Reshaping a minibinder against an actinomycete carrier domain

A methionine near the start of a helix juts from the binding site of this target, a carrier domain-containing protein from Actinomycetes. An aspartate and a serine precede it, and a valine, a tryptophan and a histidine follow along the helix.

Target sequence: MISVRDVVGMLRDCGVLTEDSADDEEFVLDSMTLVWLVHLLQEEHGITIRPDEEEELASCASAGELHRRLTRITSQEVVHDA

Starting minibinder, 91 residues: SMRWVKDAEEAERVLREYLPRLRFSDIERILAMLVFEKRGHDYIIIAVLAKNGWVNFVVFRDGELVRAKRVKRRLSEEEVAEEIERLAEEV

Backbone model:
């Protein structure tokens, strides 16, 4: 299960958040940043994001929102897509 | 051997094929593309300047993204080429 701290860490690595960013700071994910996030999710957390899920993540505007979407995706991945 | 691609259309076509969700409206410019073969694999490395001013490097092996690196500042043409060469050495 991916944690909020993991999500914040990835967003910092992507340059979306800084060390001084509030946990609820809003942002806009451009598609190049999304490429980077999908790569990190696969490489560091073993999470494979499908194209329709990728579109869903693109609309997220906060670390909390992104974490909620990823938690939903990972908790349903085995039940619905298997 | 290595081939530096000068044709912006070729580089754009590769990005559209391998990163279909990439919106070109988020890209300021494609900076460079290197095509080479190593250990039986076909590699492509592309450097892209995003509109936020940062340089993104993406490495494809046989059409799959295997490495991504983001530099959080603008780079000169020489710095871009040097980073692509370093990435090519590392794969």
């Amino acid at each position: 299960m991916i944690s909020v701290r993991d999500v914040v860490g990835m967003l910092r690595d992507c340059g979306v958040l800084t060390e001084d960013s509030a946990d609820d700071e809003e942002f806009v994910l451009d598609s190049m940043t999304l490429v980077w996030l999908v790569h990190l999710l696969q490489e560091e957390h073993g999470i494979t994001i499908r194209p329709d899920e990728e579109e869903e993540l693109a609309s997220c505007a906060s670390a909390g929102e992104l974490h909620r979407r990823l938690t939903r995706i990972t908790s349903q991945e085995v039940v619905h897509d298997a | 051997s290595m081939r530096w691609v000068k044709d912006a259309e070729e580089a754009e076509r590769v990005l559209r094929e391998y990163l279909p969700r990439l919106r070109f409206s988020d890209i300021e410019r494609i900076l460079a593309m290197l095509v080479f073969e190593k250990r039986g694999h076909d590699y492509i490395i592309i450097a892209v300047l995003a509109k936020n001013g940062w340089v993104n490097f993406v490495v494809f092996r046989d059409g799959e993204l295997v490495r991504a690196k983001r530099v959080k500042r603008r780079l000169s043409e020489e710095e871009v080429a040097e980073e692509i060469e370093r990435l090519a050495e590392e794969v």

All structures and effects on binding described here came from prediction, not from laboratory experiments. In the starting model, binder L22, V48 and N56 surrounded that methionine, target M32, while binder R23 and D26 hydrogen-bonded to target S31. Each design changed the binder and was compared with the parent, the best design up to that point.

1. The first design, W54F/A68F/R70I, was predicted to strengthen binding and became the parent. The pose shifted. On strand 4, A68 had touched target W36 and H39, whereas F68 lay against C14, M32, T33 and W36. I70 gave up the arginine's hydrogen bond to target T33, packed against C14, G15 and V16, and bonded backbone to backbone with C14. On strand 3, F54 lost the tryptophan's contact with target G15. Better nonpolar packing was a plausible cause, though this design could not apportion the credit.

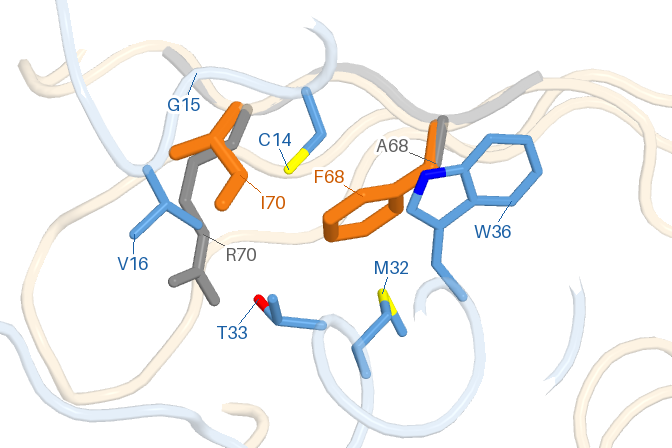
R70I and A68F beside target C14, M32 and W36, with the old binder laid onto the new pose, old side chains gray, new ones orange and target residues blue. Throughout, dashed lines are the polar contacts of just the one model drawn; the text goes by what most predictions agree on, which may be fewer bonds.

2. K72R left predicted binding essentially unchanged, and the parent was kept. Like the lysine, this loop arginine hydrogen-bonded to the backbone of target V16. It also reached T18, bonded to S21 and formed a salt bridge with E25. Exposed polar contacts often barely repay the cost of displacing water, which may explain the tie.

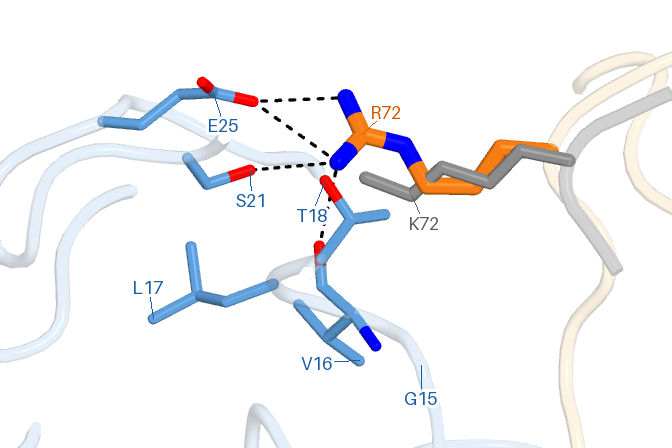
K72R near target V16, T18, S21 and E25.

3. For L15M/F68A/I70R, the predicted effect was strongly negative. No reliable pose emerged. Binder L15, in helix 1, had made no steady target contact, so suspicion fell on the two reversions, which removed the side chains packed around target C14.

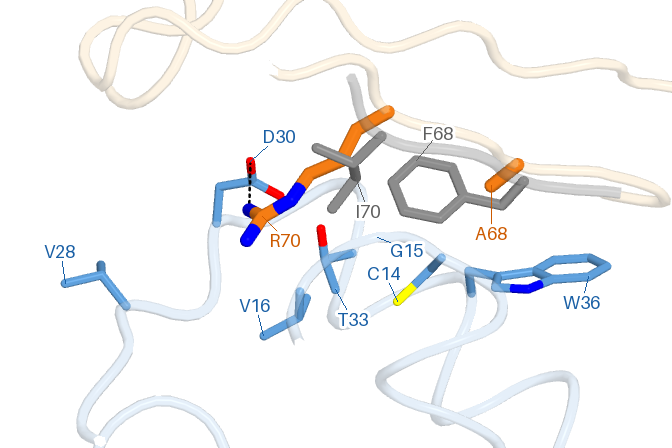
I70R and F68A near target C14, V16, T33 and W36.

4. F68A alone was predicted to weaken binding. Alanine still touched target W36 but could not reach C14, M32 or T33. This isolated a contribution from the phenylalanine, presumably its ability to span the surface between those residues.

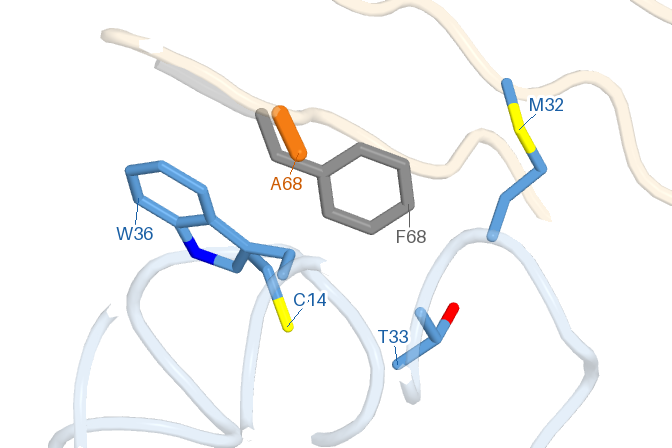
F68A beside target C14, M32, T33 and W36.

5. D26H had a large negative predicted effect. The model could no longer place the binder with confidence. In the parent, this loop aspartate sat close to the like-charged target D30 but also hydrogen-bonded to the backbone of S31. A carboxylate suits the exposed backbone amides at the start of a helix, and that fit apparently outweighed the repulsion.

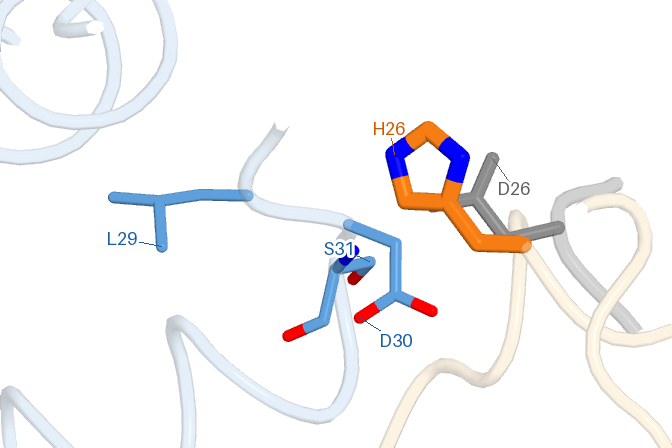
D26H laid onto the parent's pose, near target D30 and S31.

6. With R23H/I27F/L65H, binding was predicted to weaken sharply. The pose became uncertain. In the parent's loop, R23 had contacted target S31 and I27 had rested on M32, while L65 on strand 4 had lain against W36 and H39. Crowding by the phenylalanine or a more polar residue at 65 could have been responsible, but neither was tested alone.

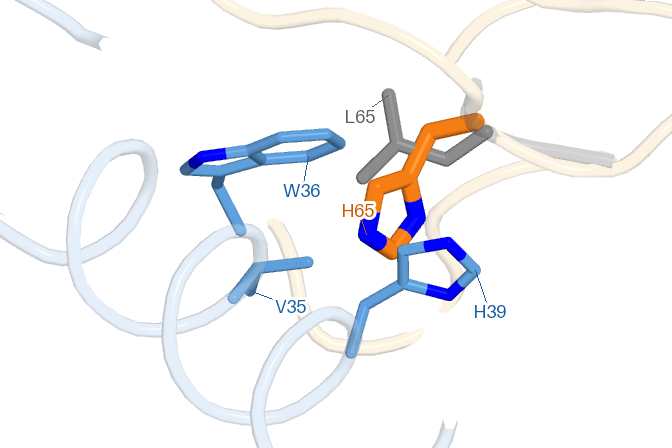
L65H laid onto the parent's pose, near target V35, W36 and H39.

7. R23L/I27R/V48I was also predicted to weaken binding greatly. Again there was no dependable pose. Besides replacing the residue beside target S31, it altered I27 and the strand 2 residue V48, both of which had touched target M32. A charge next to that greasy side chain was one possible problem among the three changes.

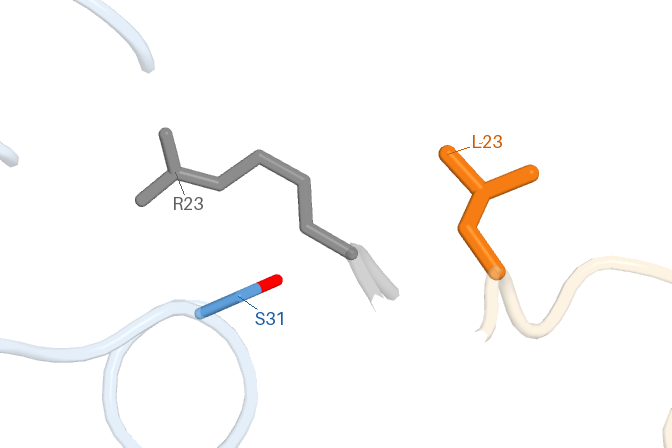
R23L laid onto the parent's pose, beside target S31.

8. The predicted effect of F68E was severely negative. No convincing complex was modelled. The phenylalanine had covered target C14, M32, T33 and W36, and a glutamate there would probably bury a charge with no countercharge. It fared worse than alanine had.

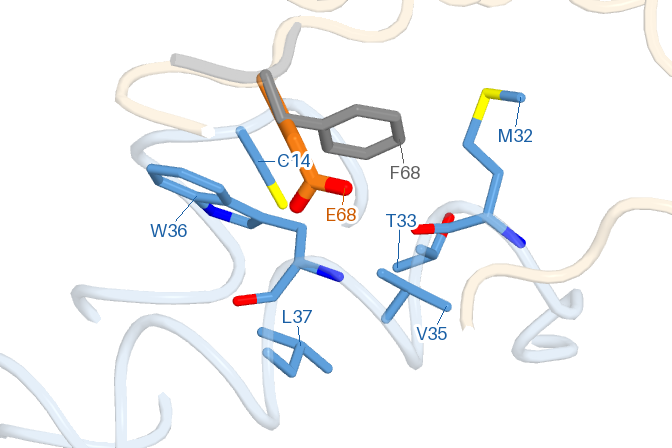
F68E laid onto the parent's pose, among target C14, M32, T33 and W36.

9. N56P was predicted to weaken binding substantially. The binder's placement became unreliable. N56 had packed against target M32 from strand 3. Proline lacks a backbone amide hydrogen and fits poorly within a sheet, so the damage may have extended to the binder's fold.

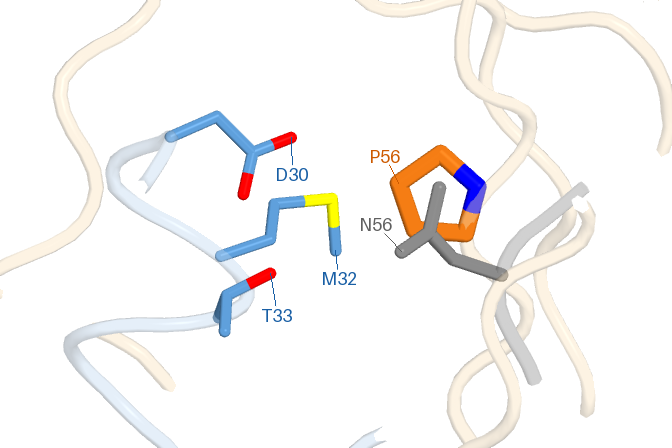
N56P near target D30, M32 and T33.

10. R21E/F68L/K69G gave a negative predicted effect. Loop residue R21 had touched target P51 and formed a salt bridge with E54, whereas glutamate lost both and only grazed V35. L68 kept the phenylalanine's partners, and position 69 only brushed target C14 before and after. Charge reversal was an appealing explanation, but the smaller side chain at 68 or a flexible glycine in the strand could also have contributed.

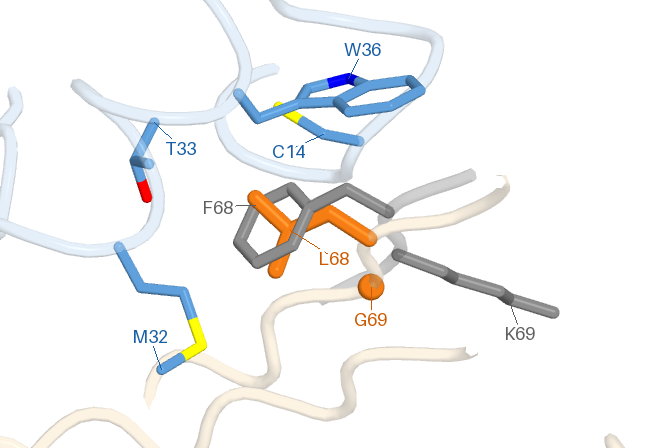
F68L and K69G near target C14, M32, T33 and W36.

11. Binding was predicted to weaken with A50Y. The strand 2 alanine had scarcely reached target D30, while tyrosine packed against D30 and M32 and hydrogen-bonded to S31 and the M32 backbone. However, binder D26 lost its contact with D30 and its bond to the S31 backbone, and R23 stopped packing against S31. The ring seemed to win its contacts at the loop's expense.

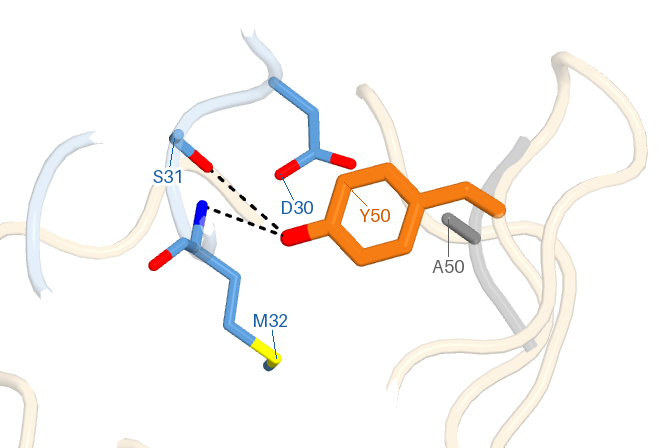
A50Y beside target D30, S31 and M32.

12. I70R, a single reversion, had a negative predicted effect. Arginine regained its hydrogen bond to target T33 but lost the isoleucine's packing against G15 and V16. Binder L65 also let go of target H39. A compact nonpolar side chain appeared to seat this strand better.

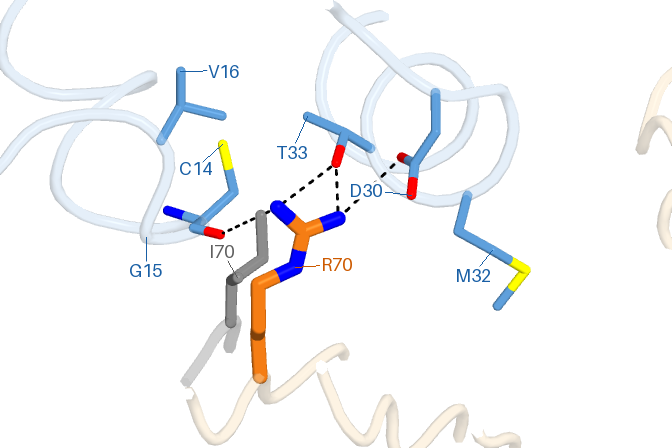
I70R near target C14, G15, V16 and T33.

13. A50S/L65F/F68P was predicted to weaken binding. S50 remained marginal to the interface, and F65 still lay against target W36 and H39 but lacked the backbone bond to H39. Of the phenylalanine's partners, P68 kept only W36, and binder I70 lost its backbone pairing with target C14. Proline may have distorted strand 4, although the changes were not separated.

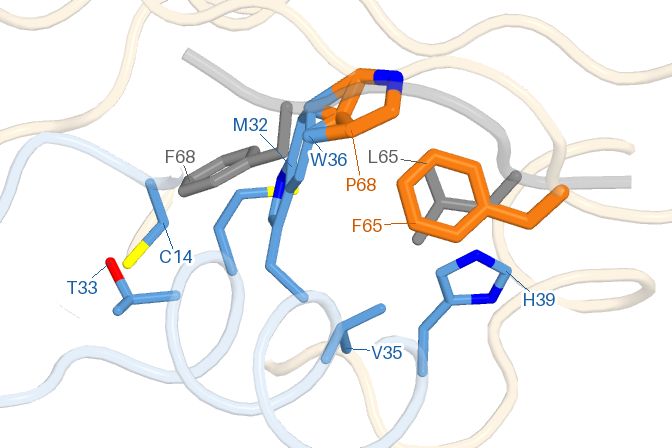
L65F and F68P near target C14, M32, W36 and H39.

14. For K72L, the predicted effect was strongly positive, and this design became the parent. Leucine abandoned the lysine's contacts with target V16 and packed against C14 and G15. The pose shifted, bringing binder F54 onto target G15 and F68 onto V35 and H39. Binder D26 added a hydrogen bond to target S31, while L65 left W36. Since arginine at 72 had made no difference, the gain probably came from nonpolar packing and the reseating that accompanied it.

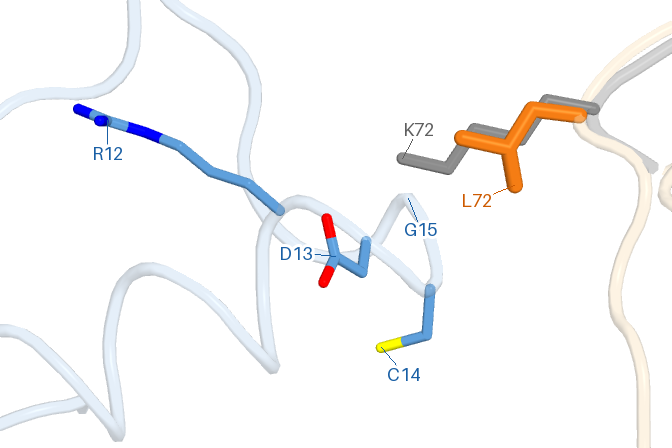
K72L beside target D13, C14 and G15, with the old binder laid onto the new pose.

15. F68L, made in the new parent, was predicted to weaken binding drastically. Phenylalanine now spanned target M32, V35, W36 and H39, but leucine reached only V35 and W36. Binder I27 also lost touch with M32. Being hydrophobic was evidently not enough here, and the ring's size and flat shape probably mattered.

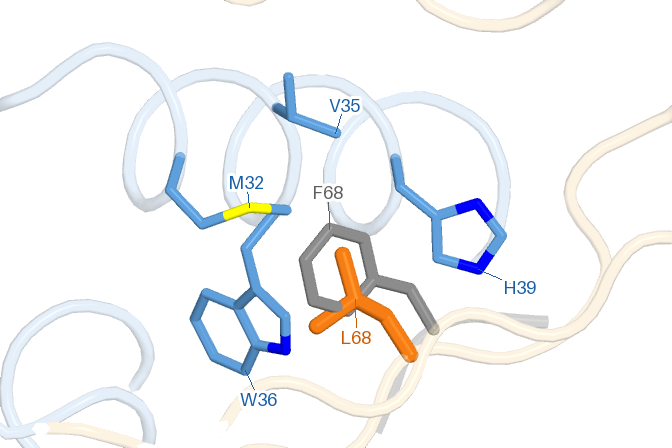
F68L among target M32, V35, W36 and H39.

16. A8P/V66K/R67S produced a negative predicted effect. Position 8, in helix 1, had no steady target contact, and strand 4 positions 66 and 67 only skimmed target H39 in either design. Elsewhere, contacts rearranged: binder A50 gained target M32, but V48 and F68 lost it. The changed residues' own contacts did not explain the result.

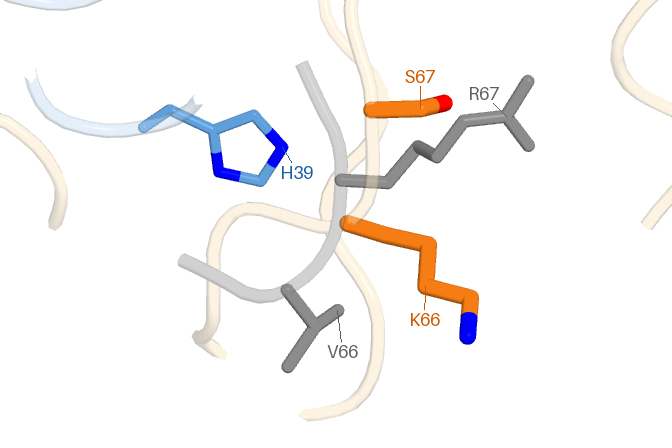
V66K and R67S near target H39.

The best design overall was design 14, which carried W54F/A68F/R70I/K72L. It had a confidently modelled interface and was predicted to bind much more strongly than the starting minibinder.

Final sequence: SMRWVKDAEEAERVLREYLPRLRFSDIERILAMLVFEKRGHDYIIIAVLAKNGFVNFVVFRDGELVRFKIVLRRLSEEEVAEEIERLAEEV

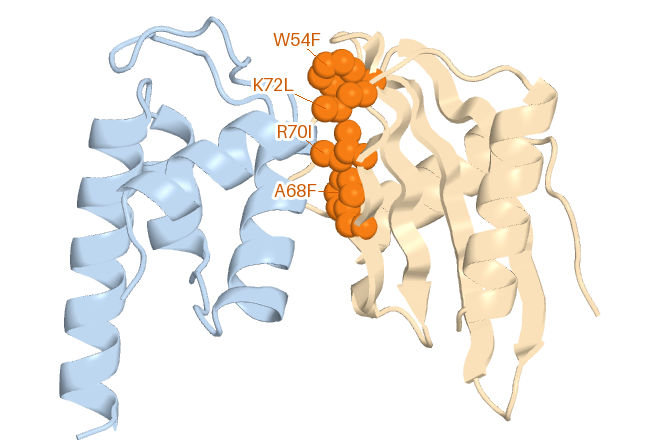
The final complex, with the target pale blue, the binder pale orange and side chains that differ from the start as orange spheres.

For this target, the predictions favor a nonpolar face along strand 4 and the adjoining loop. Binder position 68 does best with phenylalanine, spanning target M32, V35, W36 and H39. Isoleucine at 70 and leucine at 72 suit the surface around target C14 better than long, positively charged side chains. F54 lies on target G15, though its own contribution was never isolated.

The predictions also favor keeping binder D26 hydrogen-bonded to target S31, despite the nearby D30. Less certainly, they support retaining the binder's L22, I27, V48 and N56 around target M32, and its R21 opposite target E54. They argue against smaller or charged residues at 68, proline in the contacting strands and a bulky residue at 50. Added hydrogen bonds and salt bridges were no guarantee of stronger predicted binding, especially where they displaced existing contacts.